Side-chain changes in a nanobody designed against a bacterial GNAT family protein

The target is a bacterial GNAT family protein, or possibly one domain of it: MQRPVPISLTGRSIRLDPLQQGDVPALADTVRDGRLWENPYAMTPPPEAMESFVARRLQAVADGSWVAFTVRRLADDKVVGLTNYLTIEPENRRAHIGGTWYAASAQGTVVNPEAKWLLLRHAFDDLDLLGVELRAHVLNTRSRAAIEKLGAKLDGILRQNLILPSGAVRDTAVYSILAAEWPGIRAGLEARLDRDDAHPSV

The starting nanobody, numbered sequentially along its chain, is: EVQLVESGGGLVQPGGSLRLSCAASDYLDRIDAVGWYRQAPGKGREFVAAIDSRGYTFYADSVKGRFTISRDNSKNTVYLQMNSLRAEDTAVYYCAAEFYDEIYLIYWGQGTQVTVSS

A model of the two together, with the target as the first chain:
């Protein structure tokens, strides 16, 4: 398995570009659209912490533990989100997709389905992975619904697997998509994207 | 719930030095990053410096070469050594503890005043 390198992934409506320090102003504006840092289930910094957040994320990319992307909407050339491969395990041919957030105005549009299509296509068709994981807090019903809509299957609930800095104990839902499932999931995603292209959401 | 206690602020002449301390109620190795932010009157809070759990340091351009962030795990304390202070460094300085494992959380101290004036 090749070690992944940061490359751009271009879709019809969006492009995923490798994260750069110069993206800080755009990402700070992105999180203001819906005050995303107030979401207790997301890895979203407030605008004043974005410079530090991006610098630390780029260090993790340099260390080889992450591949980070901005999500750019092509229609208006705006950064509308961030998404990542969190961990790539070459020996097990697996990766995790996560750390994902979008401006409120981009939520419920083609942006997320197309971003997942780009990431899954790259994972299975280019990197030849056996599986891709997606995780969510058990109580994050919005994220879980989006993961299930992709066709990911629940592997299980990790019971009380984290103690958060607040002291709260959480359960984690773990989902996966397997290489054998990707052709059917790809067809479903492409059909979904084709319908959205014909009737674009505002 | 991480509690942070800042100390070391004060009045200093231009060109002078101060060392700020931020004592954390949790082990520093469990905090993904500890940073300093500052807020001047009438301005938003801005990033100054951070040190992560692996020891990497990050600085805003405006303070590079003048400020040094460090940590002492045995005291659960992060320090900001501020040298060559300028009037524009006058602000309330906030310590922040950041966690970004599966969610993003930031805990703020109450702040310490730094005033640079002749």
């Amino acid at each position: 398995m090749q070690r992944p390198v940061p490359i751009s992934l271009t879709g019809r409506s969006i492009r995923l570009d490798p994260l750069q320090q110069g993206d800080v102003p755009a990402l700070a504006d992105t999180v203001r659209d819906g005050r995303l840092w107030e979401n207790p289930y997301a890895m979203t910094p407030p605008p004043e912490a974005m410079e530090s957040f991006v610098a630390r994320r780029l260090q993790a990319v340099a260390d080889g533990s992450w591949v980070a992307f901005t999500v750019r909407r092509l229609a208006d050339d705006k950064v509308v989100g961030l998404t990542n491969y969190l961990t790539i395990e070459p020996e097990n041919r697996r990766a995790h997709i996560g750390g994902t957030w979008y401006a409120a105005s981009a939520q419920g549009t083609v942006v997320n389905p197309e971003a997942k299509w780009l990431l899954l296509r790259h994972a299975f068709d280019d990197l030849d992975l056996l599986g891709v994981e997606l995780r969510a807090h058990v109580l994050n019903t919005r994220s879980r619904a989006a993961i299930e809509k992709l066709g990911a299957k629940l592997d299980g609930i990790l019971r009380q697997n984290l103690i958060l800095p607040s002291g709260a104990v959480r359960d984690t839902a773990v989902y996966s998509i397997l290489a054998a499932e990707w052709p059917g999931i790809r067809a479903g995603l492409e059909a979904r994207l084709d319908r959205d292209d014909a009737h674009p959401s505002v | 719930e991480v509690q942070l206690v800042e100390s070391g602020g004060g009045l200093v002449q231009p060109g002078g030095s101060l060392r700020l301390s931020c004592a954390a109620s949790d082990y520093l190795d469990r905090i993904d990053a500890v940073g300093w932010y500052r807020q001047a009157p009438g301005k938003g809070r801005e990033f100054v410096a951070a040190i992560d759990s692996r020891g990497y340091t990050f600085y805003a351009d405006s303070v590079k070469g003048r400020f040094t962030i460090s940590r002492d795990n045995s005291k659960n304390t992060v320090y900001l050594q501020m040298n060559s202070l300028r009037a524009e460094d006058t602000a309330v300085y906030y310590c922040a503890a950041e966690f970004y494992d599966e969610i993003y959380l930031i805990y703020w101290g109450q702040g310490t005043q730094v005033t640079v004036s002749s």

All structures and outcomes are computed rather than measured, and reflect how favorably a model judges each variant's interface.

Trial 1. The change p.Glu98Ser replaces a CDR3 glutamate that forms a salt bridge with target Arg56. The variant ranks far worse than the starting design, which remains the incumbent. It cannot be placed reliably on the target, probably because serine is too short and lacks the charge to pair with the arginine.

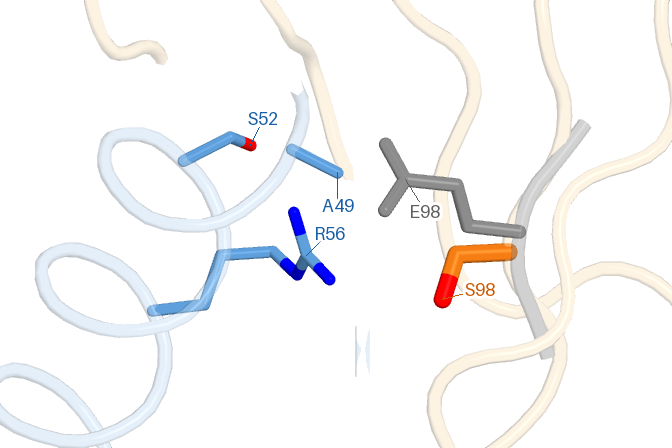
The change p.Glu98Ser is overlaid on the earlier pose near target Ala49, Ser52 and Arg56, with the old side chain gray, the new one orange and target residues blue. The close-ups each come from a single predicted structure, whose polar contacts are dashed; the discussion ignores those that don't recur across predictions.

Trial 2. In CDR3, p.Tyr104Ile removes a ring lying against target Met43, Thr44, Pro45, Pro46 and Phe53, at a position that also forms a backbone hydrogen bond with target Ala42. Predicted affinity falls sharply, and the binding mode becomes uncertain. Isoleucine is hydrophobic, but presumably cannot cover this broad surface as a ring does.

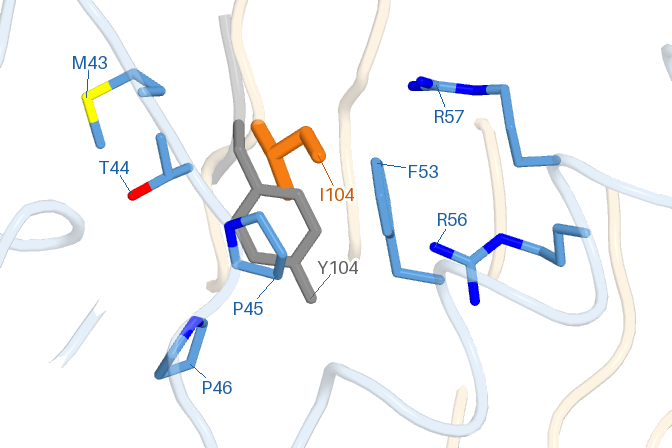
The change p.Tyr104Ile is shown with target Met43 to Pro46, Phe53, Arg56 and Arg57.

Trial 3. Phe58 of CDR2, changed by p.Phe58Ile, rests on Ala55, Arg56 and Gln59 of a target helix. This variant ranks far worse and yields no dependable complex. A flat aromatic face likely fits along the helix better than a smaller, branched side chain.

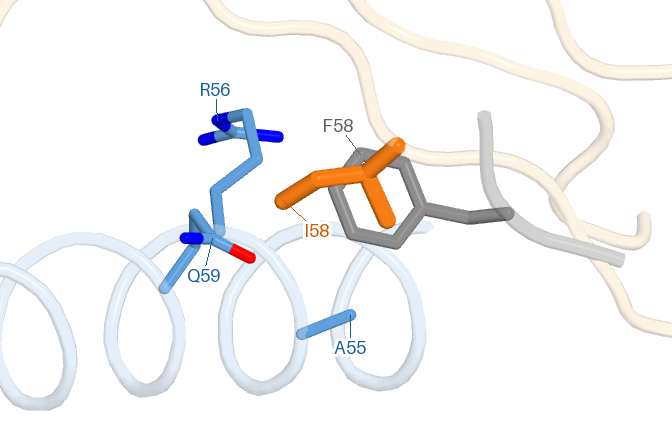
The change p.Phe58Ile appears beside target Ala55, Arg56 and Gln59.

Trial 4. The CDR2 change p.Tyr56Asp replaces a tyrosine that contacts target Gln59 and hydrogen bonds to target Asp63. A steep fall in predicted affinity follows, with no trustworthy placement. The new carboxylate would sit near Asp63, making charge repulsion a plausible cause.

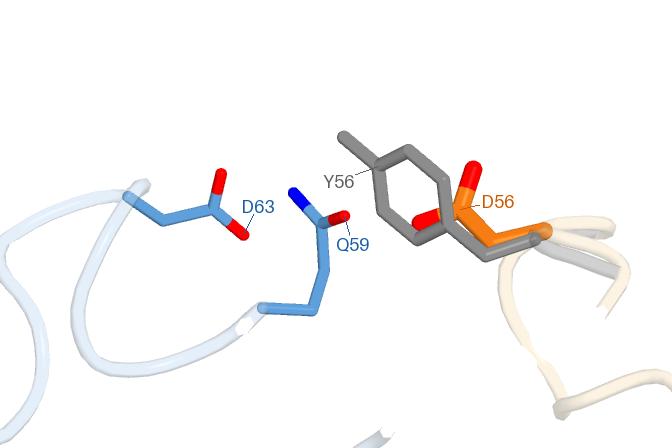
Target Gln59 and Asp63 are drawn with p.Tyr56Asp.

Trial 5. With p.Glu98Trp, a large aromatic residue replaces the glutamate paired with target Arg56. The design ranks far worse, and its position on the target is unresolved. Since small and large neutral residues both fare badly, the missing negative charge is the simplest explanation.

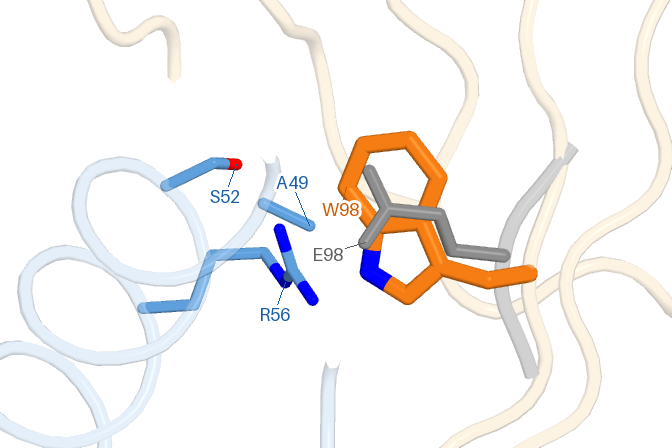
The change p.Glu98Trp is overlaid on the earlier pose near target Ala49, Ser52 and Arg56.

Trial 6. The change p.Tyr104Pro alters the residue that spans the target's Ala42 to Pro46 loop and reaches its Phe53. Predicted affinity drops steeply, and no convincing complex emerges. Besides lacking the aromatic surface, proline constrains the backbone and has no amide hydrogen, which could disturb the pairing with Ala42.

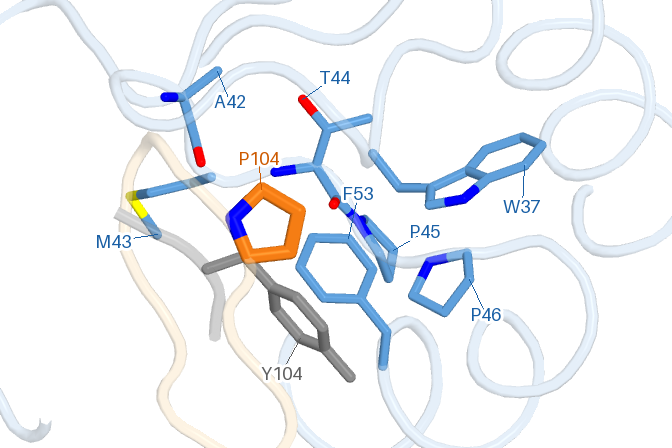
The change p.Tyr104Pro is overlaid on the earlier pose with target Trp37, Ala42 to Pro46 and Phe53.

Trial 7. In CDR3, p.Glu102Gly removes a side chain that contacts target Leu162 and forms a salt bridge with target Arg170. The variant ranks better and becomes the incumbent. Gly102 hydrogen bonds to Arg170 through its backbone, so the salt bridge appears dispensable. Glycine's flexibility may let the loop settle more comfortably.

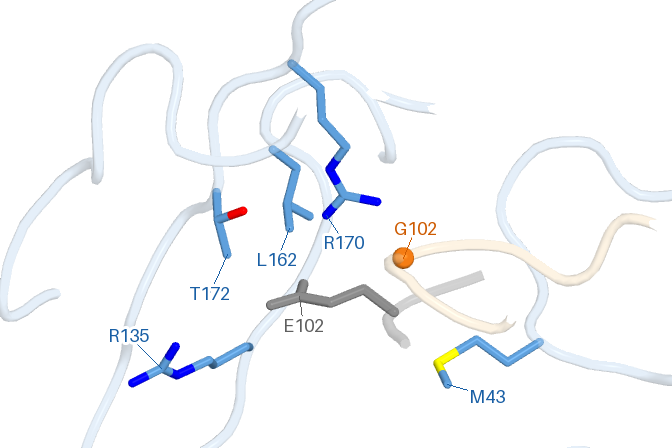
The change p.Glu102Gly is shown among target Met43, Arg135, Leu162, Arg170 and Thr172.

Trial 8. The change p.Tyr104Ile is now made alongside Gly102, where the tyrosine still pairs with the backbone of target Ala42 and covers target Met43 to Pro46. It ranks far worse than the incumbent, again without a reliable binding mode. The nearby glycine does not seem to relieve the need for the ring.

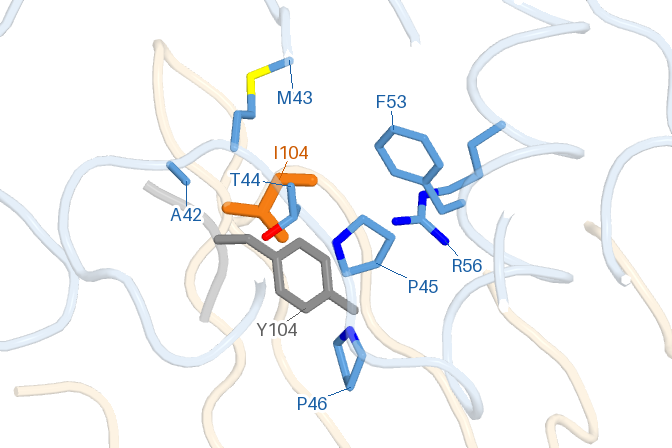
Target Ala42 to Pro46, Phe53 and Arg56 surround p.Tyr104Ile.

Trial 9. Ala50 of CDR2, enlarged by p.Ala50Thr, only grazes target Ser52 and Arg56. Predicted affinity falls. Thr50 rests against Ser52, but binder Glu1 loses its backbone hydrogen bond to target Pro165, and binder Tyr56 loses its hydrogen bond and contact with target Asp63. The added bulk may nudge the whole nanobody out of position.

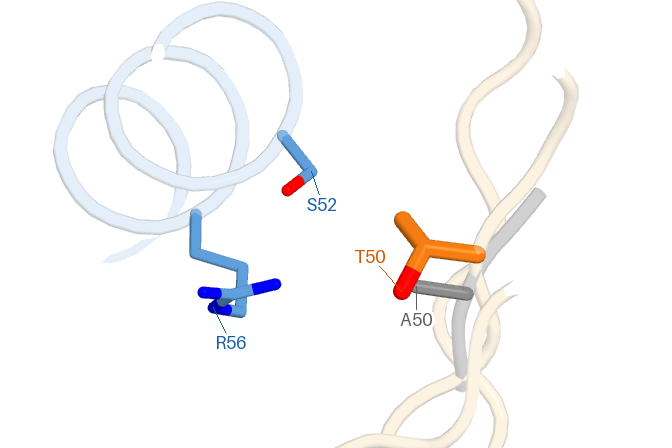
The change p.Ala50Thr is drawn with target Ser52 and Arg56.

Trial 10. The CDR3 change p.Tyr100Glu replaces a tyrosine that leans on target Arg56 and hydrogen bonds to it. Predicted affinity rises, and the new incumbent carries Glu100 with Gly102. The glutamate forms salt bridges with target Arg56 and Arg57 and contacts target Phe53. A carboxylate probably complements these adjacent positive charges better than a neutral ring.

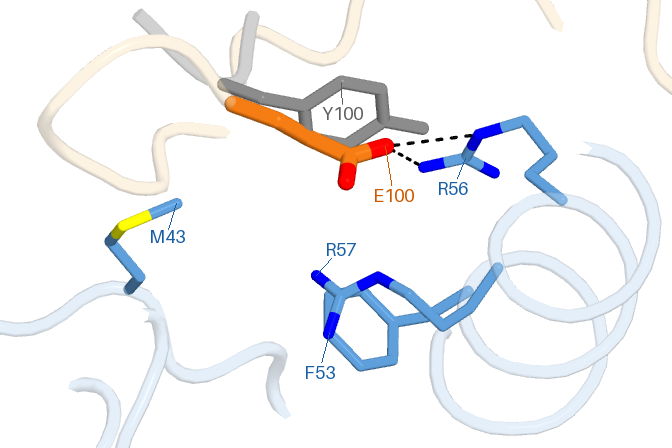
The change p.Tyr100Glu is shown with target Met43, Phe53, Arg56 and Arg57.

Trial 11. With p.Tyr56Asn, a small amide replaces the tyrosine touching target Gln59 and Asp63 and hydrogen bonding to the latter. The ranking is about the same, and the incumbent stays. Asn56 keeps only the Gln59 contact, so neither ring nor hydrogen bond seems essential. Although the background differs from trial 4, this supports charge as the difficulty with aspartate.

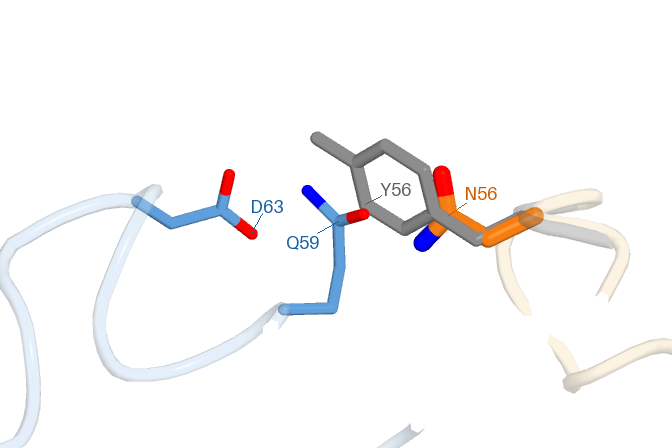
The change p.Tyr56Asn appears beside target Gln59 and Asp63.

Trial 12. The change p.Phe58Gln puts a flexible polar side chain where the ring meets target Ala55, Arg56 and Gln59. The result ranks far worse. Gln58 touches only Ala55, and binder Tyr56 loses its hydrogen bond to target Asp63, although framework Tyr37 gains contact with target Glu48. Reduced coverage of the helix is the likely cost.

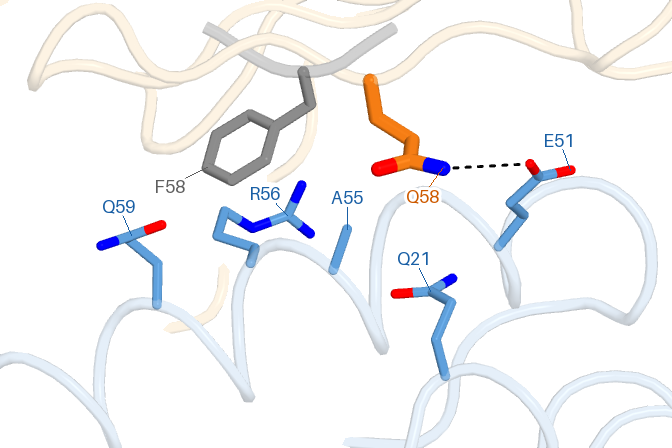
The change p.Phe58Gln is drawn with target Gln21, Glu51, Ala55, Arg56 and Gln59.

Trial 13. In the incumbent, Ile103 of CDR3 contacts target Pro40, and p.Ile103Tyr makes this side chain larger and aromatic. Predicted affinity is essentially unchanged, so isoleucine is retained. Tyr103 lies against target Leu164 and Pro165 instead, apparently trading one nonpolar contact for another of similar value.

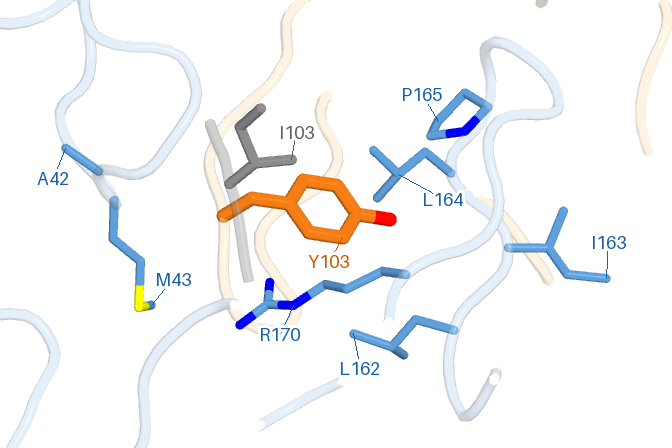
The change p.Ile103Tyr is shown with target Ala42, Met43, Leu162 to Pro165 and Arg170.

Trial 14. The change p.Phe58Glu brings a negative charge to the position facing target Ala55, Arg56 and Gln59. It ranks far worse, leaving the complex ill defined. Despite the neighboring arginine, glutamate fares as poorly as isoleucine and glutamine, suggesting that this site depends on the ring's shape and area.

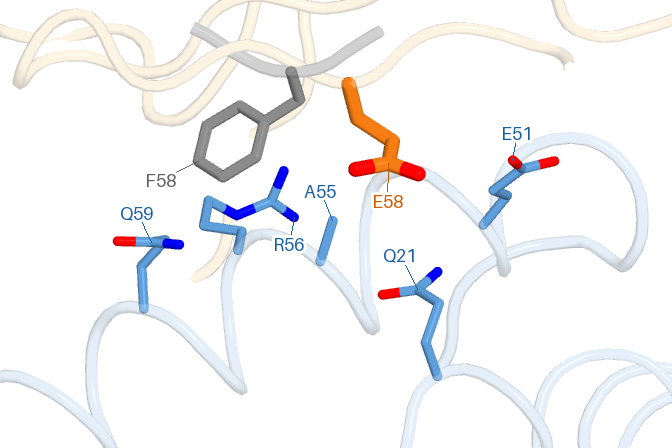
Target Gln21, Glu51, Ala55, Arg56 and Gln59 are drawn around p.Phe58Glu.

Trial 15. In CDR2, p.Asp52Val replaces an aspartate that makes only marginal contact with target Arg56. Predicted affinity falls a long way. Yet Val52 sits against Arg56 and binder Ile103 gains contact with target Tyr41, so the contacts do not explain the result. The aspartate may contribute favorable charge near the arginine or help shape its own loop.

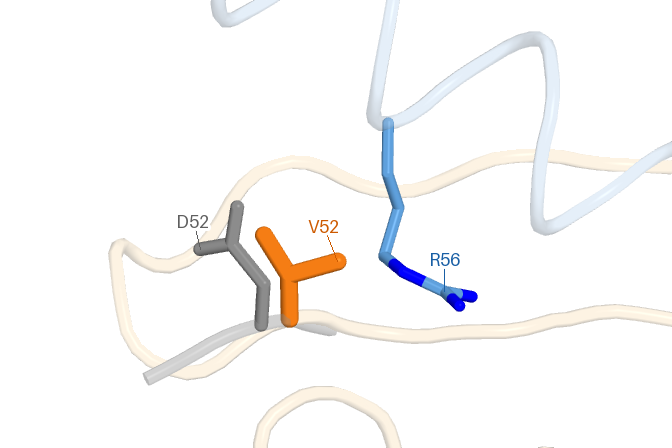
The change p.Asp52Val appears beside target Arg56.

Trial 16. With p.Tyr104Glu, an acid replaces the residue that bonds to the backbone of target Ala42 and covers target Met43 to Pro46. The variant ranks far worse and has no credible placement. A carboxylate is a poor match for this largely nonpolar loop, and the shared outcome with isoleucine and proline points to the lost aromatic surface.

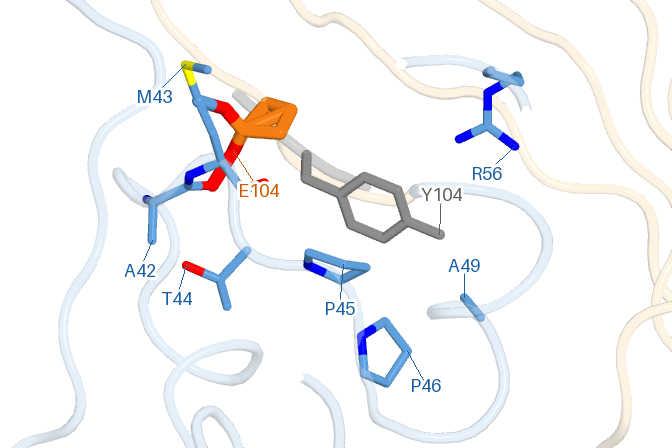
The change p.Tyr104Glu is shown with target Ala42 to Pro46, Ala49 and Arg56.

Trial 17. The change p.Ile103Val trims one carbon from the side chain touching target Pro40. The variant ranks about level with the incumbent and is not carried forward. Val103 contacts target Tyr41 instead. Together with the tyrosine variant, this suggests a position with room for several sizes of side chain.

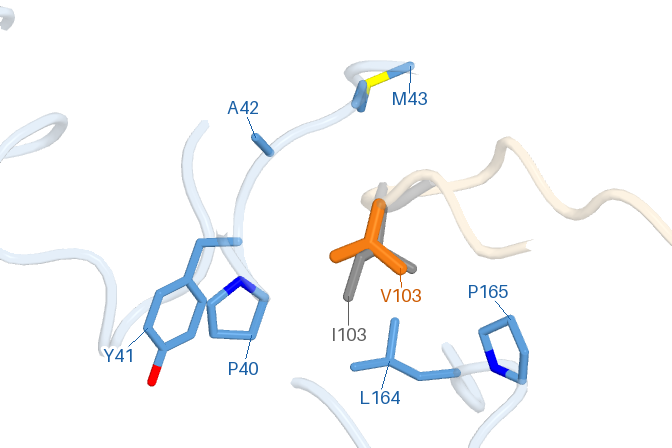
The change p.Ile103Val is drawn with target Pro40 to Met43, Leu164 and Pro165.

Trial 18. In CDR3, p.Asp101Ile replaces an aspartate that just brushes target Leu162. Predicted affinity rises, making this variant the incumbent. Ile101 nestles against target Leu164 and Pro165, and binder Ile103 gains contact with target Tyr41, while Gly102 loses its backbone hydrogen bond to target Arg170. Covering the nonpolar patch with a hydrophobic side chain probably outweighs that loss.

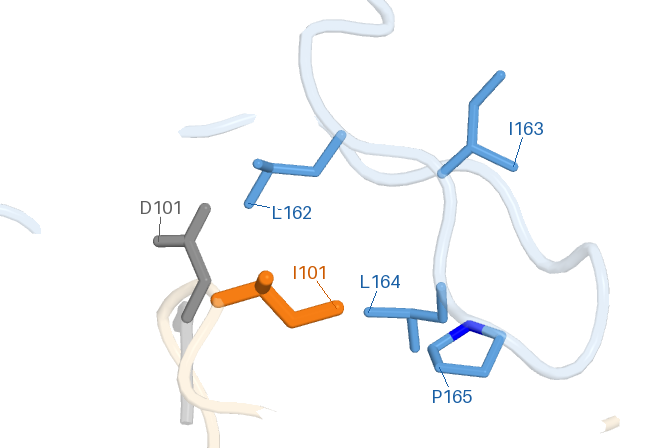
The change p.Asp101Ile is shown with target Leu162, Ile163, Leu164 and Pro165.

This last incumbent is the best design overall. It combines p.Tyr100Glu, p.Asp101Ile and p.Glu102Gly, ranks far better than the start and has a confidently predicted interface. Its sequence is: EVQLVESGGGLVQPGGSLRLSCAASDYLDRIDAVGWYRQAPGKGREFVAAIDSRGYTFYADSVKGRFTISRDNSKNTVYLQMNSLRAEDTAVYYCAAEFEIGIYLIYWGQGTQVTVSS

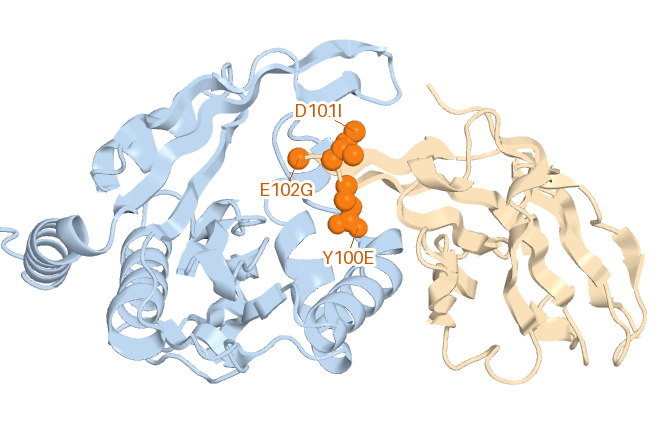
The final complex is shown with the target pale blue, the binder pale orange and the side chains that differ from the start as orange spheres.

Against this target, the predictions favor acidic residues facing the helical arginines: binder Glu98 pairs with target Arg56, and binder Glu100 with both Arg56 and Arg57. They also favor two aromatic anchors, binder Tyr104 across the target's Ala42 to Pro46 loop and binder Phe58 along its Ala55, Arg56 and Gln59. Toward the target's Leu164 and Pro165, they prefer a hydrophobic residue at binder position 101, followed by glycine at 102, even without a salt bridge to target Arg170.

Binder position 103 accepts isoleucine, valine or tyrosine, and position 56 accepts tyrosine or asparagine. The predictions argue against replacing either aromatic anchor with a non-aromatic residue, removing the acid at binder position 98 or 52, enlarging binder Ala50 to threonine, or placing an aspartate at binder position 56, opposite target Asp63.